Designing a minibinder against a multiubiquitin domain-containing protein

The starting design is a helical minibinder of 94 residues, lying against strands and loops of a multiubiquitin domain-containing protein from Propionibacteriales. Every structure and outcome here is computed rather than measured, with each mutation's effect inferred from a predicted complex.

Target: MITATTETQKGPKHEVNLDGDVQPWPNPTITVPEIRGLAGWGEDQPVVMVDLKTNDERDLREDEVIDLKPGRGFSKKVKFKRGAK

Starting design: GEESAEELLHRRILRIFRRYMKAGIINPNDPETLGASVRKNLPEIARQAGIKDPAALRAAMEELAEAAEGMEDDPNYGSIVRAFLAAVRALRAQ

Co-folded model of the target and the binder:
């Protein structure tokens, strides 16, 4: 198998922005479990997709397959506790 | 709880600050320059957060600091919370 383990890669590898950490990714798509594994996040950590230009976020379903496009990033969904003072 | 506009805004602010810190634009480990670097970047951070001006961003940062109180040791969020709170304190001192 000649480098075929990353076959179908067209042009440069994709990049995944994980809460500010940019890492290479061989595929044009990624799943939520893959995001968590790449980032080292807990298996139950909620994940959002972030538009890096507008900073709008969207909750990701556990079964989504996400196209990696310029300007997309991924972040932990921080849950704040009001009244925890 | 329900996701309020305030909670969404707080997450956005924290996320933008984390990016600035990862990029080295804001260095939470350098207390002598932290306040100046945060202040210098408030206009652009406000723009990225969708906040009308730096004064409104500073007010939102104070509210976020209160919302994040007690999270400094959270295994998932503690490090960014500590860094953000250091930024808020440095801004207050300036």
């Amino acid at each position: 198998m000649i480098t075929a383990t990353t076959e179908t890669q067209k042009g440069p590898k994709h990049e995944v922005n994980l809460d500010g950490d940019v890492q290479p990714w061989p595929n044009p798509t990624i799943t939520v479990p893959e995001i968590r594994g790449l980032a080292g996040w807990g298996e139950d950590q909620p994940v959002v997709m972030v538009d890096l230009k507008t900073n709008d976020e969207r909750d990701l379903r556990e079964d989504e397959v996400i196209d990696l496009k310029p300007g997309r990033g991924f972040s932990k969904k921080v849950k704040f506790k009001r009244g925890a003072k | 709880g329900e996701e309020s506009a305030e909670e969404l805004l707080h997450r956005r602010i924290l996320r933008i600050f984390r990016r600035y810190m990862k990029a080295g634009i804001i260095n939470p480990n350098d207390p002598e320059t932290l306040g100046a670097s945060v202040r210098k970047n408030l206009p652009e951070i406000a723009r990225q957060a969708g906040i009308k001006d730096p004064a409104a961003l500073r007010a939102a940062m104070e509210e976020l600091a209160e919302a994040a109180e007690g999270m400094e040791d959270d295994p998932n969020y503690g490090s960014i919370v500590r860094a953000f709170l250091a930024a808020v304190r440095a801004l207050r001192a300036q």

The binder's first helix presents a row of arginines to target D19, N55, D56 and E57. Its first and third helices meet around target F80, and a loop rests against target Q45 and K76 to V78. Mutations are always in the binder, and each design is built on and compared with the best so far, the parent.

Design 1. In helix 1, R15 forms a salt bridge with target E57 and R18 hydrogen-bonds to the target's D19 backbone. Q48, in helix 2, bonds through its backbone to target N55. What would you expect from R15N, R18H and Q48Y? Prediction: much weaker binding, likely. No reliable pose emerges. Asparagine lacks arginine's reach and charge, though any of the three could be responsible.

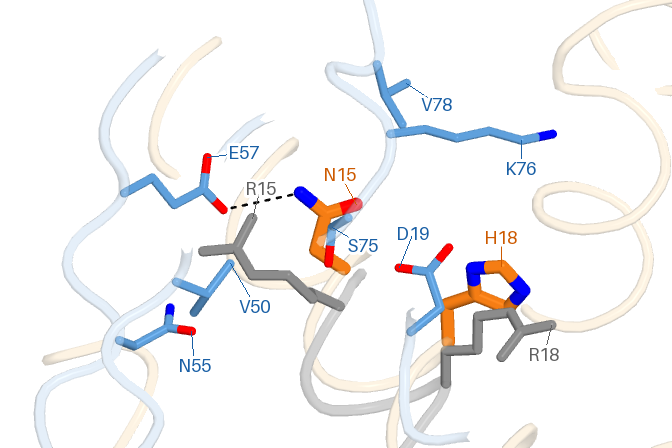
R15N and R18H near target D19, N55 and E57, with old side chains gray, new ones orange and target residues blue. Dashes in these pictures mark polar contacts in a single prediction; some don't hold up in repeat predictions, and the text doesn't count them.

Design 2. R11, in helix 1, pairs with target E57, lies against K77 and V78, and hydrogen-bonds to the V78 backbone. Would R11K outcompete the parent? Prediction: no, plausibly it would lose badly. The binder cannot be placed with confidence. Lysine keeps the charge, so arginine's broad guanidinium group, able to bond to several partners at once, probably matters.

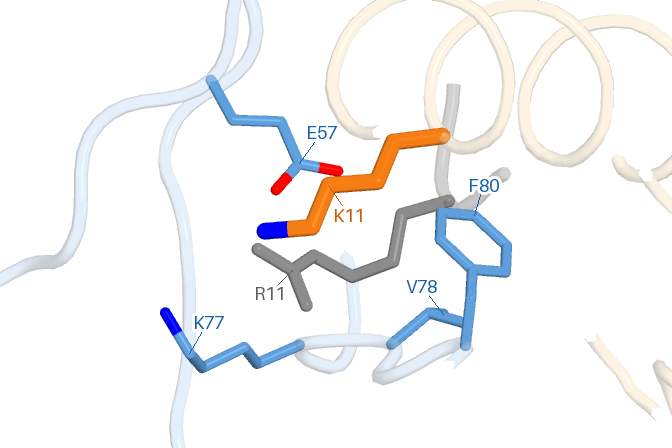
R11K beside target E57, K77 and V78.

Design 3. A67, in helix 3, touches target F80. Loop residue E69 has no lasting partner, and loop residue N76 bonds through its backbone to target K76. Evaluate A67V, E69N and N76S: better, worse or equivalent? Prediction: a worse binder. The mutated positions keep their contacts, and binder E7 and R11 now reach target F80, but binder Y77 loses target Q45. The loop may have shifted.

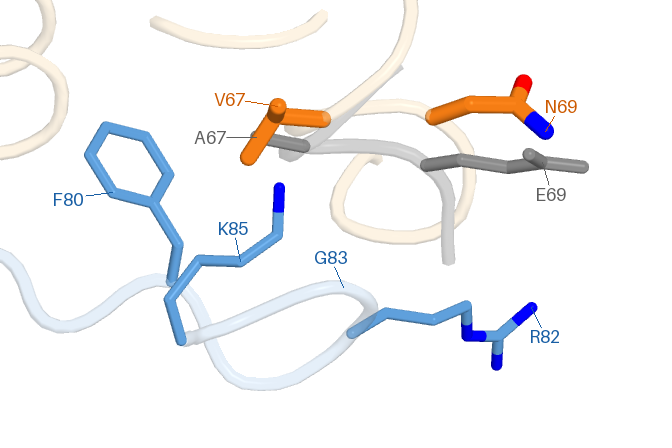
A67V and E69N near target F80 and R82.

Design 4. In helix 1, R19 hydrogen-bonds to target N55 and K22 rests on D21, while loop residue M71 touches target F80. Are R19E, K22Y and M71V deleterious? Prediction: yes, severely. No convincing complex forms. Together they strip positive charge from a helix facing acidic residues and shorten a side chain beside F80, either of which could hurt.

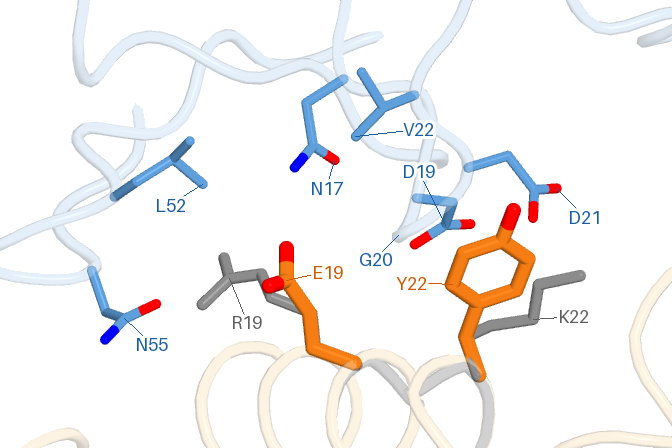
R19E and K22Y, laid onto the parent's pose, near target D19, D21 and N55.

Design 5. In helix 3, E63 has no regular partner, A67 sits against target F80 and A68 grazes it. Do E63Q, A67S and A68K improve binding, or are they a liability? Prediction: a major liability, leaving the pose uncertain. A hydroxyl and a long charged side chain may be poor neighbours for that phenyl ring.

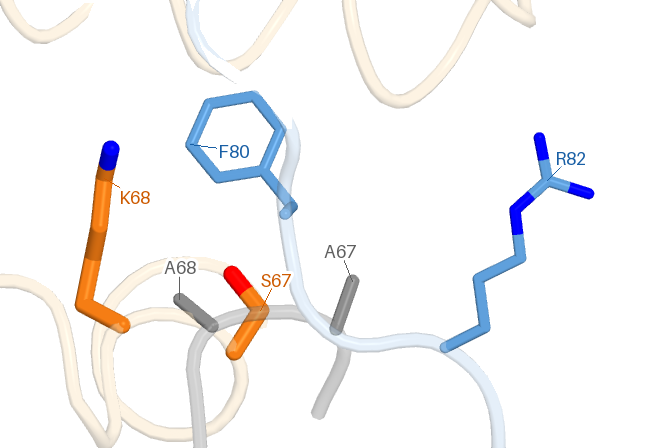
A67S and A68K near target F80 and R82.

Design 6. N76 contacts target K76 through its own backbone. What would you expect from N76Y? Prediction: far weaker binding, likely, with no dependable pose. A backbone bond needs no particular side chain, so the contacts do not explain this loss.

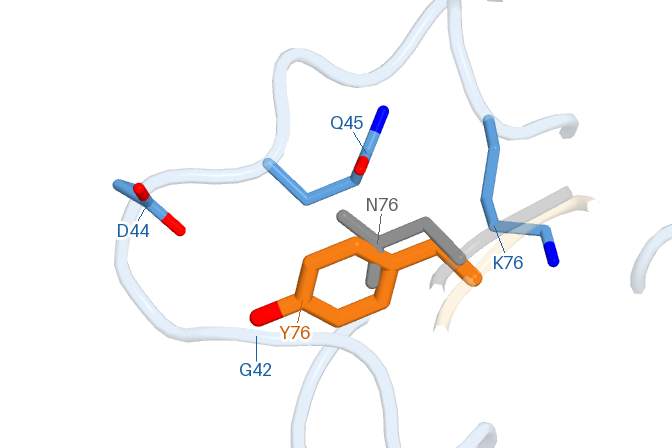
N76Y near target D44, Q45 and K76.

Design 7. Loop residue Y77 hydrogen-bonds to target Q45 and the K77 backbone, and lies against Q45, K76 and V78. Would Y77F outcompete the parent? Prediction: plausibly not; they look evenly matched. Phenylalanine gives up the hydrogen bonds but covers target K76, K77 and V78, suggesting that the ring matters more than the hydroxyl here. The starting design remains the parent.

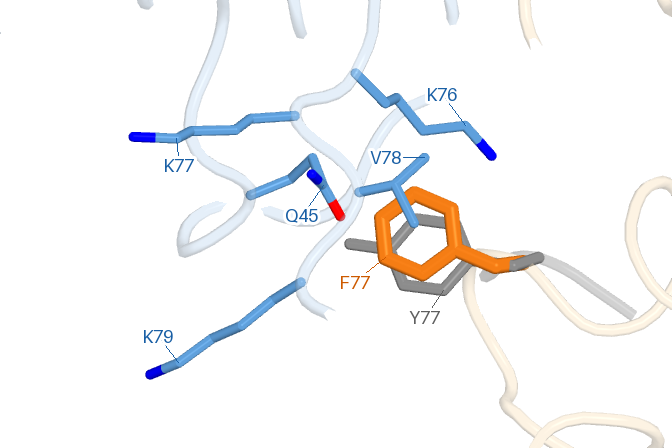
Y77F beside target Q45, K76, K77 and V78.

Design 8. R18 leans on target D19 and bonds to its backbone. Evaluate R18M alone. Prediction: a better binder. Methionine still lies against D19, without the hydrogen bond. Arginine made no salt bridge here, so a flexible nonpolar chain may cover the spot at less cost in shedding water. R18M is carried forward.

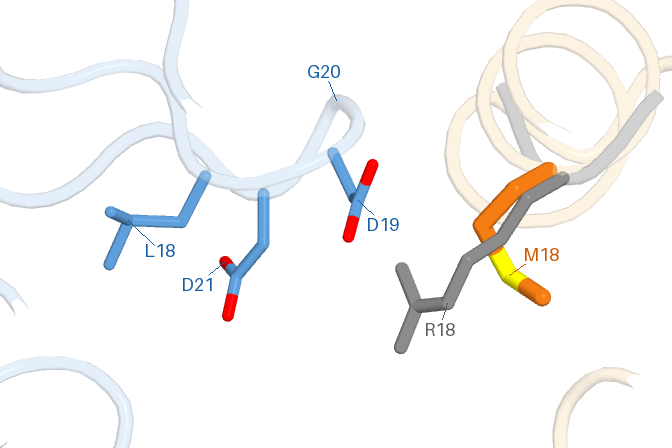
R18M beside target L18, D19 and G20.

Design 9. E7, in helix 1, brushes target F80, and L64, in helix 3, presses against it. R12, in helix 1, bonds to the target's N55 backbone and pairs with D56. Are E7Y, R12D and L64P deleterious? Prediction: yes, strongly. The model finds no trustworthy pose. Aspartate would repel target D56, and proline could break helix 3.

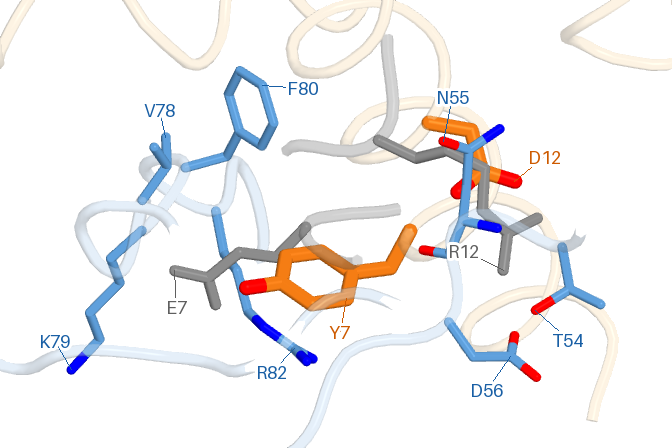
E7Y and R12D near target N55, D56 and F80.

Design 10. R11 spans target E57, K77, V78 and now F80. K22 covers target D19 to D21, and loop residue G70 bonds through its backbone to target K81. Are R11Y, K22I and G70D an improvement or a liability? Prediction: a large liability, with no settled pose. Losing R11 is the natural suspect given design 2, although it is not isolated here.

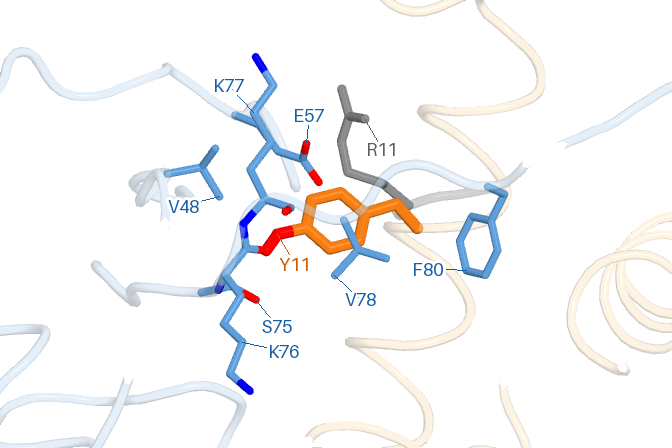
R11Y among target E57, K77, V78 and F80.

Design 11. M18 rests on target D19, G70 bonds to target K81, and loop residue P75 has no persistent contact. What would you expect from M18T, G70E and P75E? Prediction: weaker binding, likely. T18 scarcely reaches target D19, E70 only skims target K81, and binder M71 loses K81 too. Binder K22 gains a salt bridge to target D21, apparently too little to offset the thinner contacts.

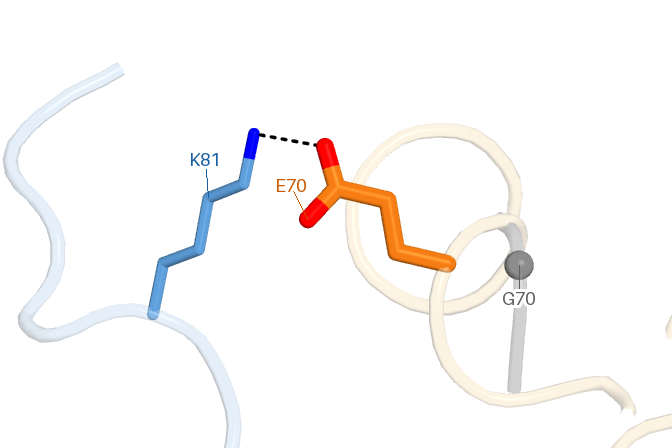
G70E beside target K81.

Design 12. N76 still makes its backbone bond to target K76. Would N76W outcompete the parent? Prediction: no, plausibly it would lose. Tryptophan lies on target D44 and Q45, but the backbone bond disappears, as does binder M71's contact with target K81. Accommodating the ring may displace the loop.

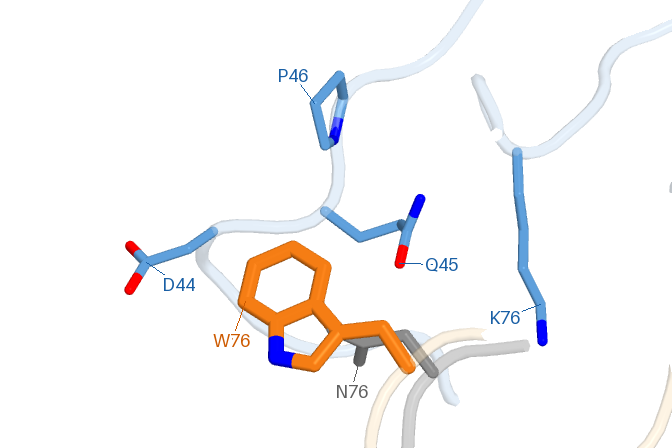
N76W beside target D44, Q45 and K76.

Design 13. R11 pairs with target E57 but also sits near the positive target K77. Evaluate R11E. Prediction: a far worse binder, with no credible pose. Glutamate might suit K77, but it would repel E57 and cannot donate a hydrogen bond to the V78 backbone. Like lysine and tyrosine, it lacks the guanidinium this site seems to favor.

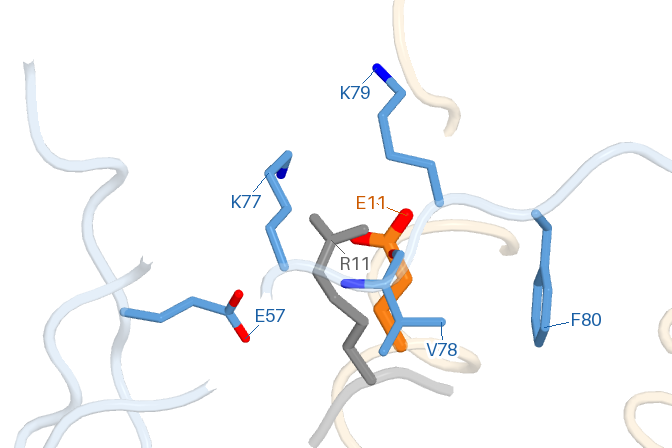
R11E among target E57, K77 and V78.

Design 14. E3, in helix 1, pairs with target K77 but lies near the like-charged E57. R19 touches target L52 and bonds to N55, while I80, in helix 4, has no consistent target contact. Are E3R, R19P and I80R deleterious? Prediction: yes, heavily. The binder finds no clear placement. Proline may distort the main binding helix, and the two new arginines may add costs of their own.

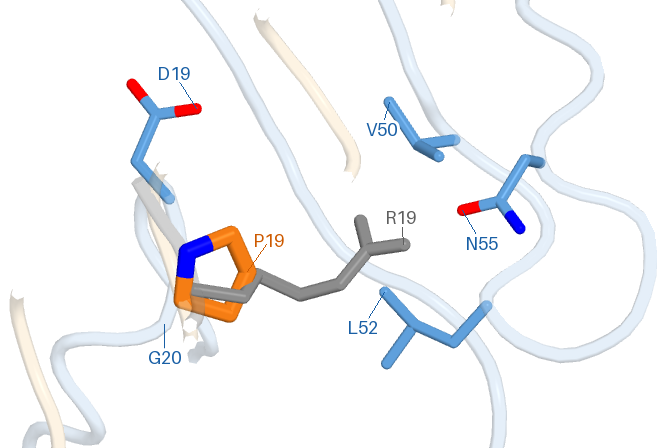
R19P, laid onto the parent's pose, near target G20, L52 and N55.

Design 15. R12 engages target N55 and D56, L14 in helix 1 touches target V78 and F80, and N76 bonds to target K76. Do R12K, L14F and N76W improve binding, or are they a liability? Prediction: they improve it. K12 keeps the D56 salt bridge but loses the N55 hydrogen bond, and F14 concentrates on F80. W76 bonds to the target's G40 backbone and lies against W41, D44 and K76, while binder Y77 trades its hydrogen bond to target Q45 for one to D19. Since N76W alone fared worse, its companions may let the loop settle differently. All three are carried forward.

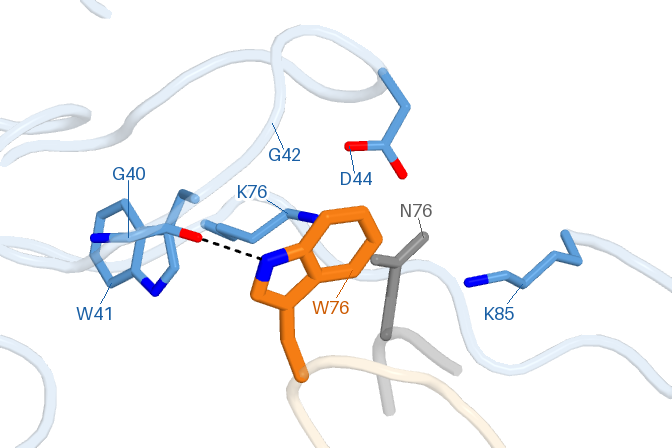
N76W, with the old binder laid onto the new pose, near target G40, W41, D44 and K76.

Design 16. F14 meets target F80, M18 meets target D19, and Q48 bonds through its backbone to target N55. What would you expect from F14Y, M18E and Q48E? Prediction: much weaker binding, likely, and no secure pose. Two new negative charges face an acidic region, and the added hydroxyl may fit poorly beside F80.

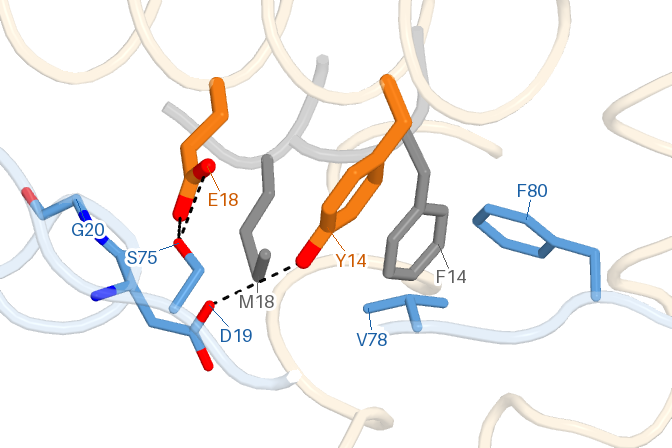
F14Y and M18E near target D19, V78 and F80.

Design 17. S4 in helix 1, E63 in helix 3 and A86 in helix 4 have no sustained contact with the target. Would S4A, E63D and A86Y together outcompete the parent? Prediction: yes, plausibly. The new residues have no lasting partners either, but binder E6 gains a salt bridge to target R82, binder A67 bonds backbone to backbone with target K81, and binder E3 is no longer close to target E57. The effect seems indirect, and no single mutation can claim it. All three are kept.

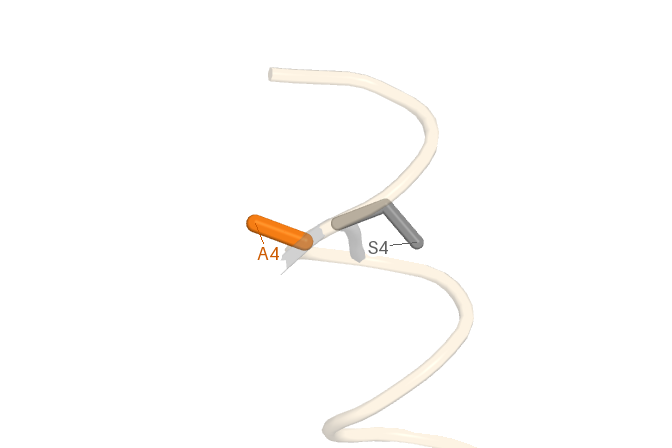
S4A, with no target residue close enough to be drawn.

Design 17 is the best overall, carrying S4A, R12K, L14F, R18M, E63D, N76W and A86Y. Its modelled interface is confident, and it is predicted to bind far better than the start.

Final design: GEEAAEELLHRKIFRIFMRYMKAGIINPNDPETLGASVRKNLPEIARQAGIKDPAALRAAMEDLAEAAEGMEDDPWYGSIVRAFLYAVRALRAQ

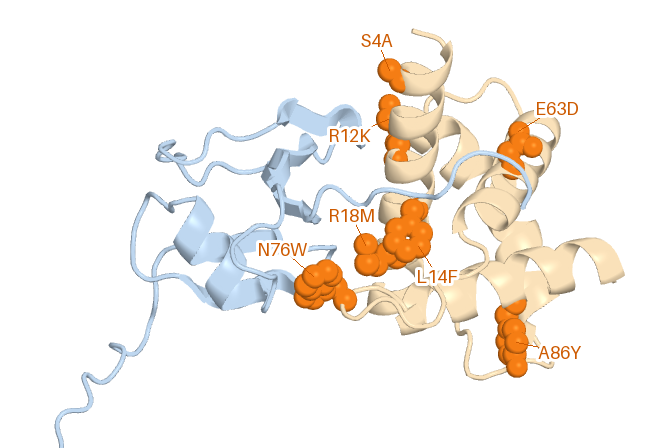
The final complex, with the target pale blue, the binder pale orange and side chains that differ from the start as orange spheres.

What does this target want? The predictions favor a positively charged helix facing its acidic patch. The clearest preference is for arginine at binder position 11, bridging target E57 and the V78 backbone. Binder R15, K12, R19 and K22 serve target E57, D56, N55 and D21 respectively, though none was tested alone. At position 18, methionine is favored over arginine.

Around target F80, the favored design offers nonpolar side chains at 14, 64, 68 and 71. In the binder's loop, tyrosine and phenylalanine fare alike at 77, while tryptophan at 76 is favored only in company with K12 and F14. The predictions argue against replacing R11 and, less certainly because the mutations came in groups, against acidic residues facing the acidic patch, new polar groups beside F80 and proline within the helices.